# Side-chain swaps in a nanobody against ribosomal protein bS6m

The target was small ribosomal subunit protein bS6m.

Target sequence: MPRYELALILKAMQRPETAAALKRTIEALMDRGAIVRDLENLGEKALPYRMSAHNQQHNRGGYFLVDFYAPTTTVESVVEHLSRDIDVIRGNIVKHPLTQELKECEGIVPVPPEEKLYSTKKRRK

Starting nanobody, numbered sequentially rather than by an antibody scheme: QLQLVESGGGLVQAGGSMRLSCAASRNDDIISMGWHRQAPGKQRELVAKIILTSIDYADSVKGRFTISRDNTKNTVYLQMNSLKVEDTAVYYCAALDIPEWKTYWGQGTQVTVSS

Modelled complex:
Amino acid sequence: MPRYELALILKAMQRPETAAALKRTIEALMDRGAIVRDLENLGEKALPYRMSAHNQQHNRGGYFLVDFYAPTTTVESVVEHLSRDIDVIRGNIVKHPLTQELKECEGIVPVPPEEKLYSTKKRRK
Amino acid sequence: QLQLVESGGGLVQAGGSMRLSCAASRNDDIISMGWHRQAPGKQRELVAKIILTSIDYADSVKGRFTISRDNTKNTVYLQMNSLKVEDTAVYYCAALDIPEWKTYWGQGTQVTVSS
Repeated sequence: MPRYELALILKAMQRPETAAALKRTIEALMDRGAIVRDLENLGEKALPYRMSAHNQQHNRGGYFLVDFYAPTTTVESVVEHLSRDIDVIRGNIVKHPLTQELKECEGIVPVPPEEKLYSTKKRRK
Repeated sequence: QLQLVESGGGLVQAGGSMRLSCAASRNDDIISMGWHRQAPGKQRELVAKIILTSIDYADSVKGRFTISRDNTKNTVYLQMNSLKVEDTAVYYCAALDIPEWKTYWGQGTQVTVSS
């Protein structure tokens, strides 16, 4: 199974609500066949610009990384799920840059992407 | 502050079984618990980890070791079957606590597998 990294930005919330949102995200991954390997809290930070999500504007967010294995079909489903979560400002999934492996030949190794493969962000004017 | 206490280590013959336990001092939003081990002269390595209900094992122990968690007792277990001499190490319990966002470690328990 390919290895991915989810870059997750949650609403600035109290600790219980933040924990619940993270648990929902991890459960959504597992329900779709993922194996979660690691979680990292990057901290609450000012957003680079005022972001709108779910009819609310946000100036700050909690940044998290989720390291997981999953079938390739899982990634799109998870992104759609995250886009519907009112506590999620953004969710972006990329293939893991340090340890990326396909079970086929070496000639089909994806370029380690610095850019997002899947995102909950929608284009806005 | 979170404290972790391992128990269950000791001496066992190759092919045998052993169960390790790790009890946490509190249950406040521990999102991850697991086991690492360190053999003499080697780096500490992951053995098994539970994040919520998602379980991951090191390749070297798949099919032989089973991790489980009892949230009512704030305890994680490692059932080790078909033990090999290579499994000899100090086994450490680890937990990730959401309030502190810090990994806490136990004191370690020695597991020695003799042939």

All structures and effects on binding were computed, and none was tested by experiment.

## 1. I51W

With I51W in CDR2, predicted binding came out weaker than for the starting design. Isoleucine had rested against the target's I26 and its strand from V36 to L39. The tryptophan variant could not be placed reliably, perhaps because the ring was too bulky for that space. The start remained the working design.

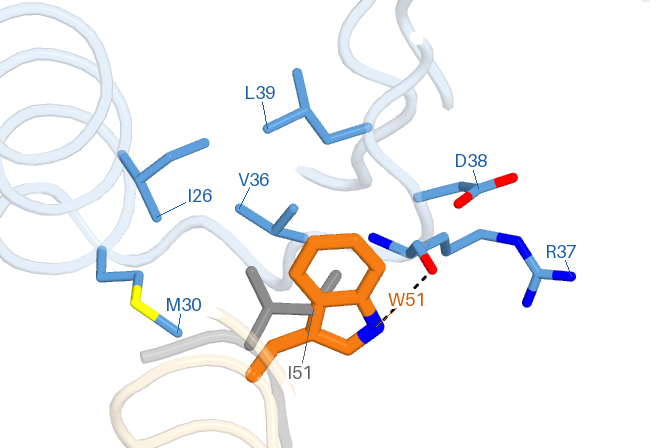
I51W near target I26, M30 and V36 to L39, with the old side chain gray, the new one orange and target residues blue. Only one of the repeated predictions is pictured each time, with dashes for its possible hydrogen bonds; the text counts only contacts that most of the models share.

## 2. T53R

Put simply, T53R in CDR2 made the modelled binder stick much more tightly. Threonine had only grazed the target's M30, whereas arginine lay against it and formed a salt bridge with D31 on the same helix. Its long, charge-tipped chain probably suited a nonpolar residue beside an acidic one. Binder S54 also settled against target I35 and V36, and this variant became the working design.

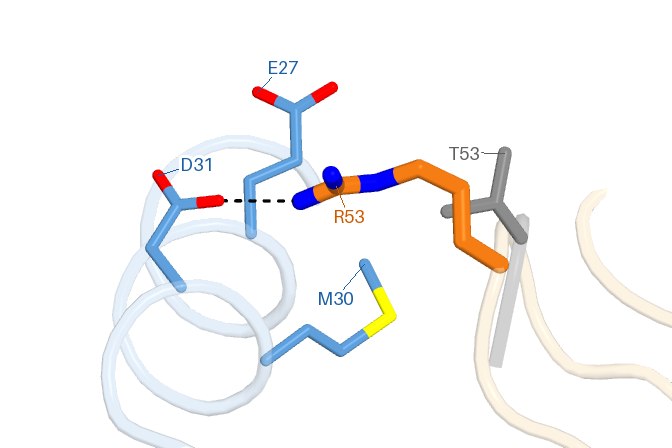
T53R beside target E27, M30 and D31.

## 3. I51P

Adding I51P was expected to make binding far weaker. Isoleucine had lain along target V36 to L39, and with proline no dependable complex emerged. Proline has little reach and no backbone NH, so it may have both left a gap and distorted CDR2. Isoleucine stayed.

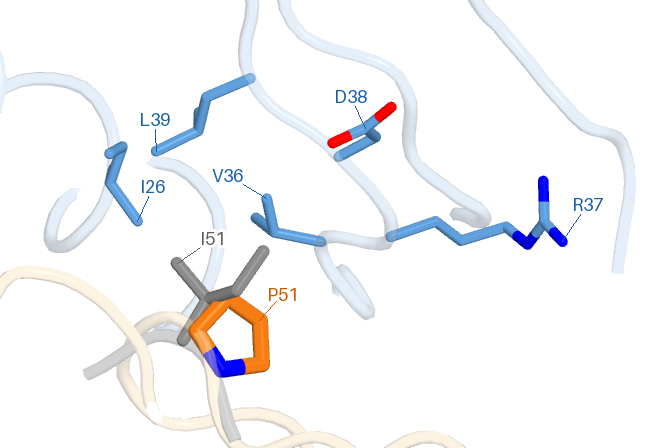
I51P laid onto the earlier design's pose, with target I26 and V36 to L39.

## 4. W101Q

The variant with W101Q in CDR3 was predicted to bind more readily than the working design. Tryptophan had covered target L22, L39, E40, N41 and F64. Glutamine touched only N41, but hydrogen-bonded to its backbone. Elsewhere, binder D97 gained a salt bridge with target R15 and binder I31 met target L22 and K23, though some other packing was lost. The new contacts apparently outweighed the aromatic surface, and the swap was kept.

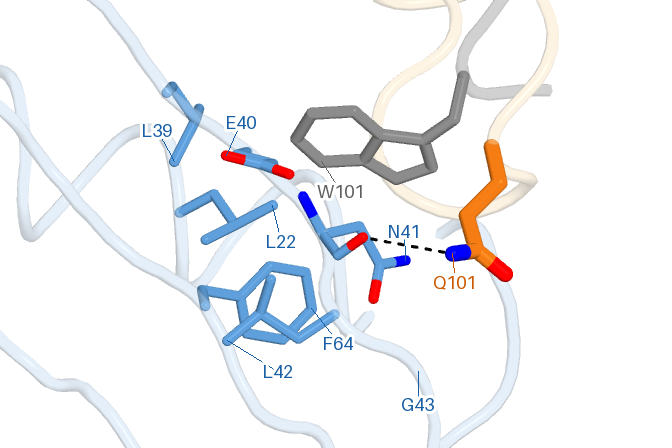
W101Q among target L22, L39 to G43 and F64.

## 5. S54T

With S54T in CDR2, computed binding came out far weaker than for the working design. Serine had hydrogen-bonded to the backbone of target V36. Threonine touched target I35 and V36 but lost that bond, suggesting that its extra methyl group kept the hydroxyl from lining up. The swap was dropped.

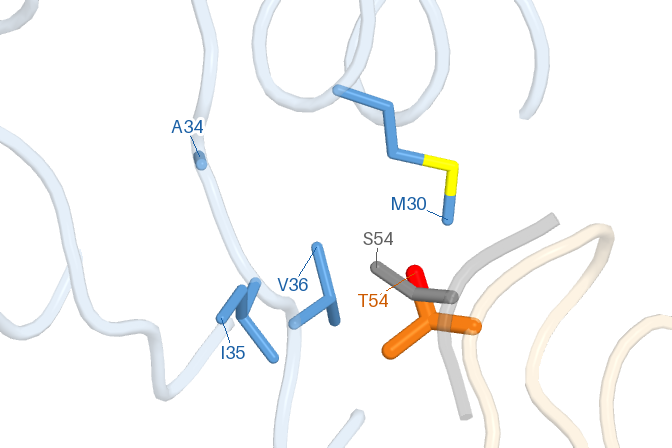
S54T beside target M30, A34, I35 and V36.

## 6. I51V

In the model, I51V made the binder stick much less tightly. Valine kept isoleucine's contacts with target V36 and D38 and added I26, so local packing did not explain the drop. However, binder K49 lost its hydrogen bond to target R37, binder L52 left target M30, and binder R53 switched from target D31 to E27. The shorter side chain may have reseated CDR2, and it was not retained.

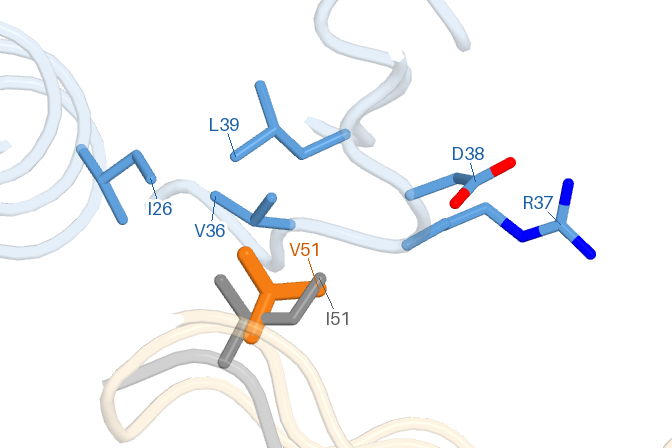
I51V with target I26 and V36 to L39.

## 7. R53T and E100D

Adding R53T and E100D together was predicted to weaken binding greatly. Threonine gave up the salt bridge with target D31 and only brushed M30. In CDR3, aspartate formed a salt bridge with target R15, which glutamate had simply touched. Binder D29 and Q101 also lost their polar links to target K23 and N41, respectively. Variant 2 suggested that losing arginine was costly, but E100D was never isolated. Neither swap was kept.

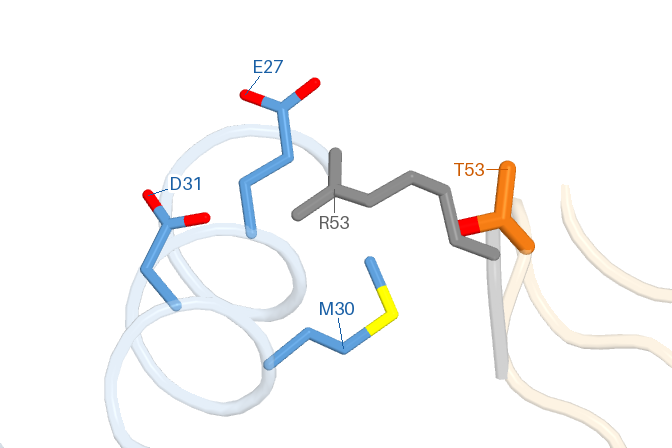
R53T beside target E27, M30 and D31.

## 8. L52H

The variant with L52H in CDR2 was expected to bind less readily than the working design. Leucine had leaned on K23, I26 and M30 of the target helix. Histidine gained a hydrogen bond to target E27 but left M30, and binder R53 again traded target D31 for E27. Binder D29 lost its salt bridge and K49 its hydrogen bond. The new polar contacts seemed too little compensation, and leucine stayed.

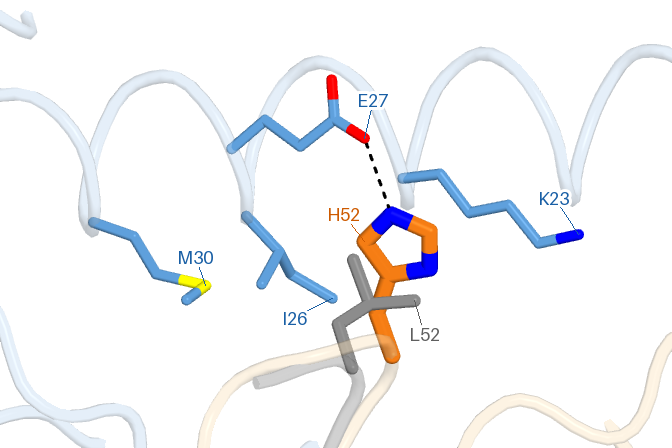
L52H against target K23, I26, E27 and M30.

## 9. D28I

With D28I in CDR1, predicted binding came out much weaker. D28 had made a backbone hydrogen bond to target R15, while isoleucine found no lasting contact. Because that bond used the backbone, aspartate may have helped indirectly, by shaping the loop or placing negative charge near the arginine. The working design was unchanged.

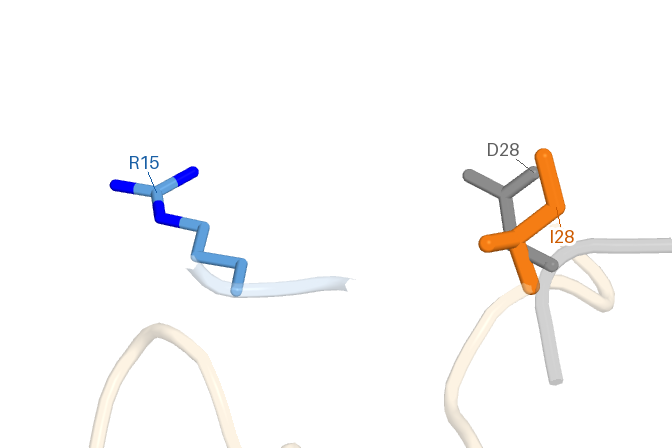
D28I near target R15.

## 10. D56T and P99V

Together, D56T in CDR2 and P99V in CDR3 made the modelled binder stick more tightly. Threonine gave up a salt bridge with target R37 and only skimmed the strand. Valine kept proline's contacts with target R15, T18 and A19 and the backbone hydrogen bond to N41, but lost L22. Binder I31, I51 and S54 gained packing with target I26, L39 and I35, respectively, so the overall fit may have improved. Neither swap could be credited alone, and both entered the working design.

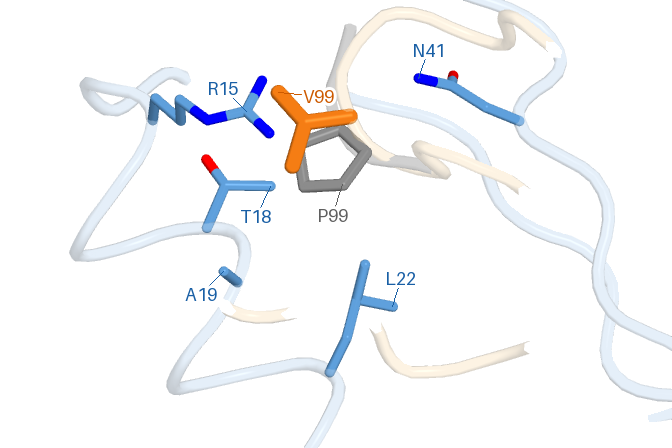
P99V among target R15, T18, A19, L22 and N41.

## 11. L52W

Adding L52W was expected to make binding weaker. Leucine had touched target I26, E27 and M30. Tryptophan reached target K23 and hydrogen-bonded to E27 but left M30, while binder R53 lost its bridge to target D31. The parallel with histidine suggested that a ring here disturbed the hold on M30 and D31. Leucine was retained.

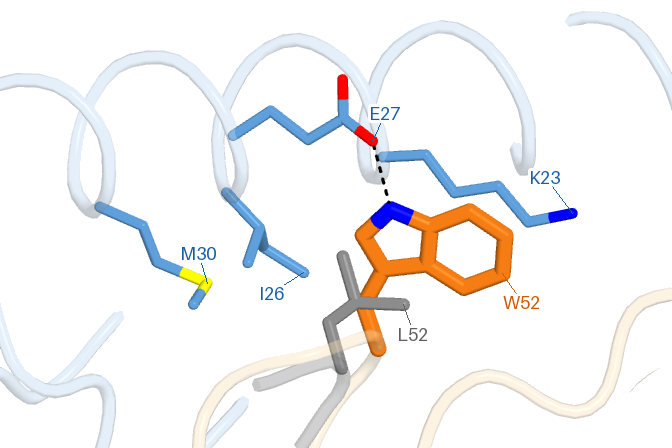
L52W against target K23, I26, E27 and M30.

## 12. R53P

The R53P variant was predicted to bind far less readily than the working design, and it gave no trustworthy bound structure. Proline could offer neither arginine's reach across target M30 nor its charge for D31, and it may also have strained the loop. Arginine stayed.

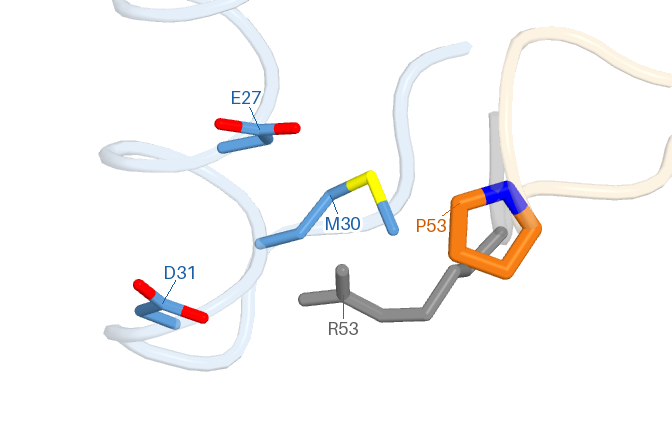
R53P beside target E27, M30 and D31.

## 13. D97E

With D97E in CDR3, computed binding came out far weaker. Either acid formed a salt bridge with target R15, so that contact did not explain the difference. Binder I51, S54 and I98 lost contact with target L39, I35 and E40, respectively, hinting that the longer side chain nudged the nanobody away from the strand. The swap was set aside.

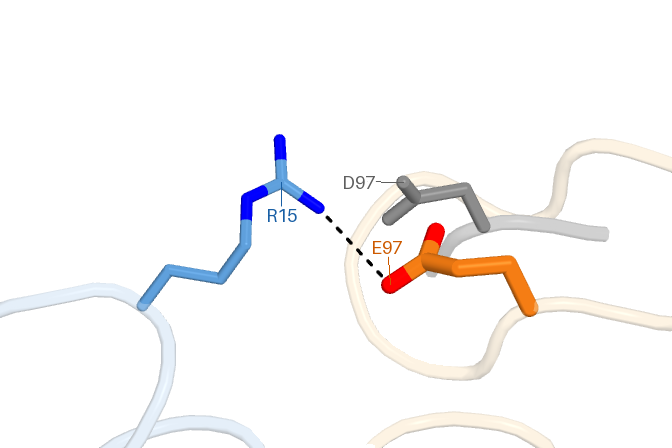
D97E near target R15.

## 14. S54I

Put simply, S54I made the modelled binder stick much less tightly. Serine had fitted against target I35 and V36 and bonded to the V36 backbone, while the isoleucine variant had no reliable placement. Isoleucine lacks a hydroxyl and, like threonine, branches close to the backbone, which this site probably had little room for. Serine remained.

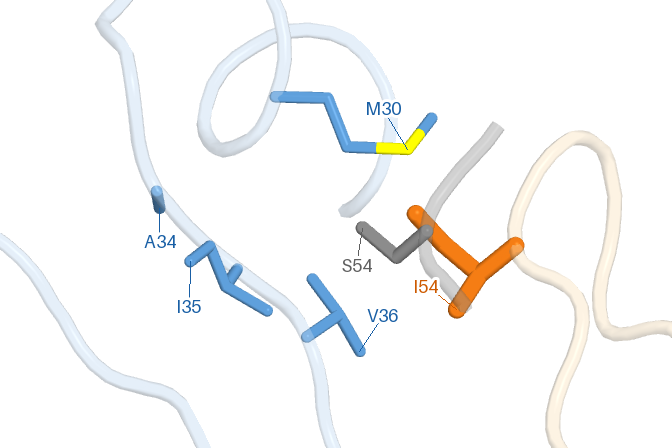
S54I beside target M30, A34, I35 and V36.

## 15. K49E

Adding K49E in CDR2 was predicted to make binding far weaker. Lysine had formed a salt bridge with target D38 and a hydrogen bond to the backbone of target R37. No convincing complex was found with glutamate, which would probably repel D38 and could not donate that bond. Lysine was kept.

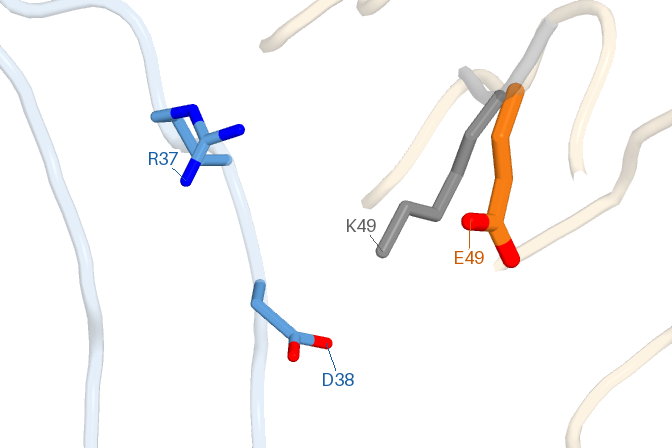
K49E laid onto the earlier design's pose, with target R37 and D38.

## 16. I51R

The I51R variant was expected to bind much less readily than the working design. Isoleucine had nestled among target I26, V36, D38 and L39, whereas arginine left the binding geometry uncertain. A long, charged side chain was probably hard to bury in this snug, mostly nonpolar site, and the swap was dropped.

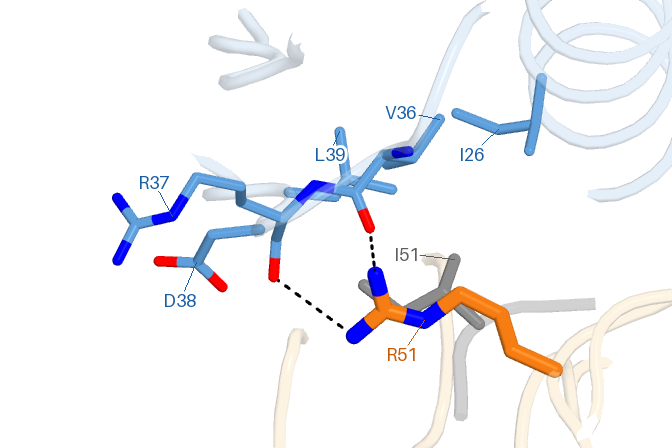
I51R with target I26 and V36 to L39.

## What the target wanted from a binder

The best design overall carried T53R, D56T, P99V and W101Q. It was predicted to bind far more strongly than the start, through a confidently modelled interface.

Final sequence: QLQLVESGGGLVQAGGSMRLSCAASRNDDIISMGWHRQAPGKQRELVAKIILRSITYADSVKGRFTISRDNTKNTVYLQMNSLKVEDTAVYYCAALDIVEQKTYWGQGTQVTVSS

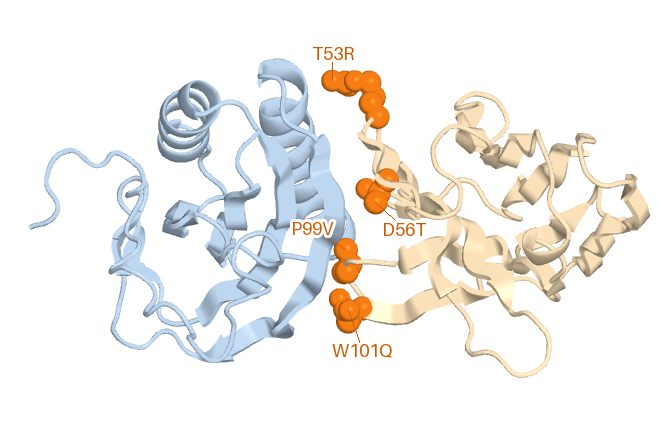
The whole final complex, with the target pale blue, the binder pale orange and side chains that differ from the start as orange spheres.

Along the target strand from I35 to L39, the predictions favored a closely fitted CDR2: positive lysine at binder position 49, nonpolar isoleucine at 51, and serine at 54 to hydrogen-bond to the backbone. Against the target helix, they favored leucine at binder position 52 and arginine at 53, which together engaged target M30 and D31.

Around target R15, they favored aspartate at binder positions 28 and 97. In CDR3, I98 covered the target patch of L22, L39 and F64, although it was never varied, and I98, V99 and Q101 hydrogen-bonded to target N41. Glutamine was preferred to tryptophan at binder position 101, while T56 and V99 were supported only as a pair.

The predictions argued against reversing the binder's charge at 49, proline at 51 or 53, bulk or charge at 51, aromatic rings at 52 and branching at 54. Even the conservative swaps I51V, S54T and D97E carried large predicted costs, so side-chain length and shape appeared to matter alongside chemical class.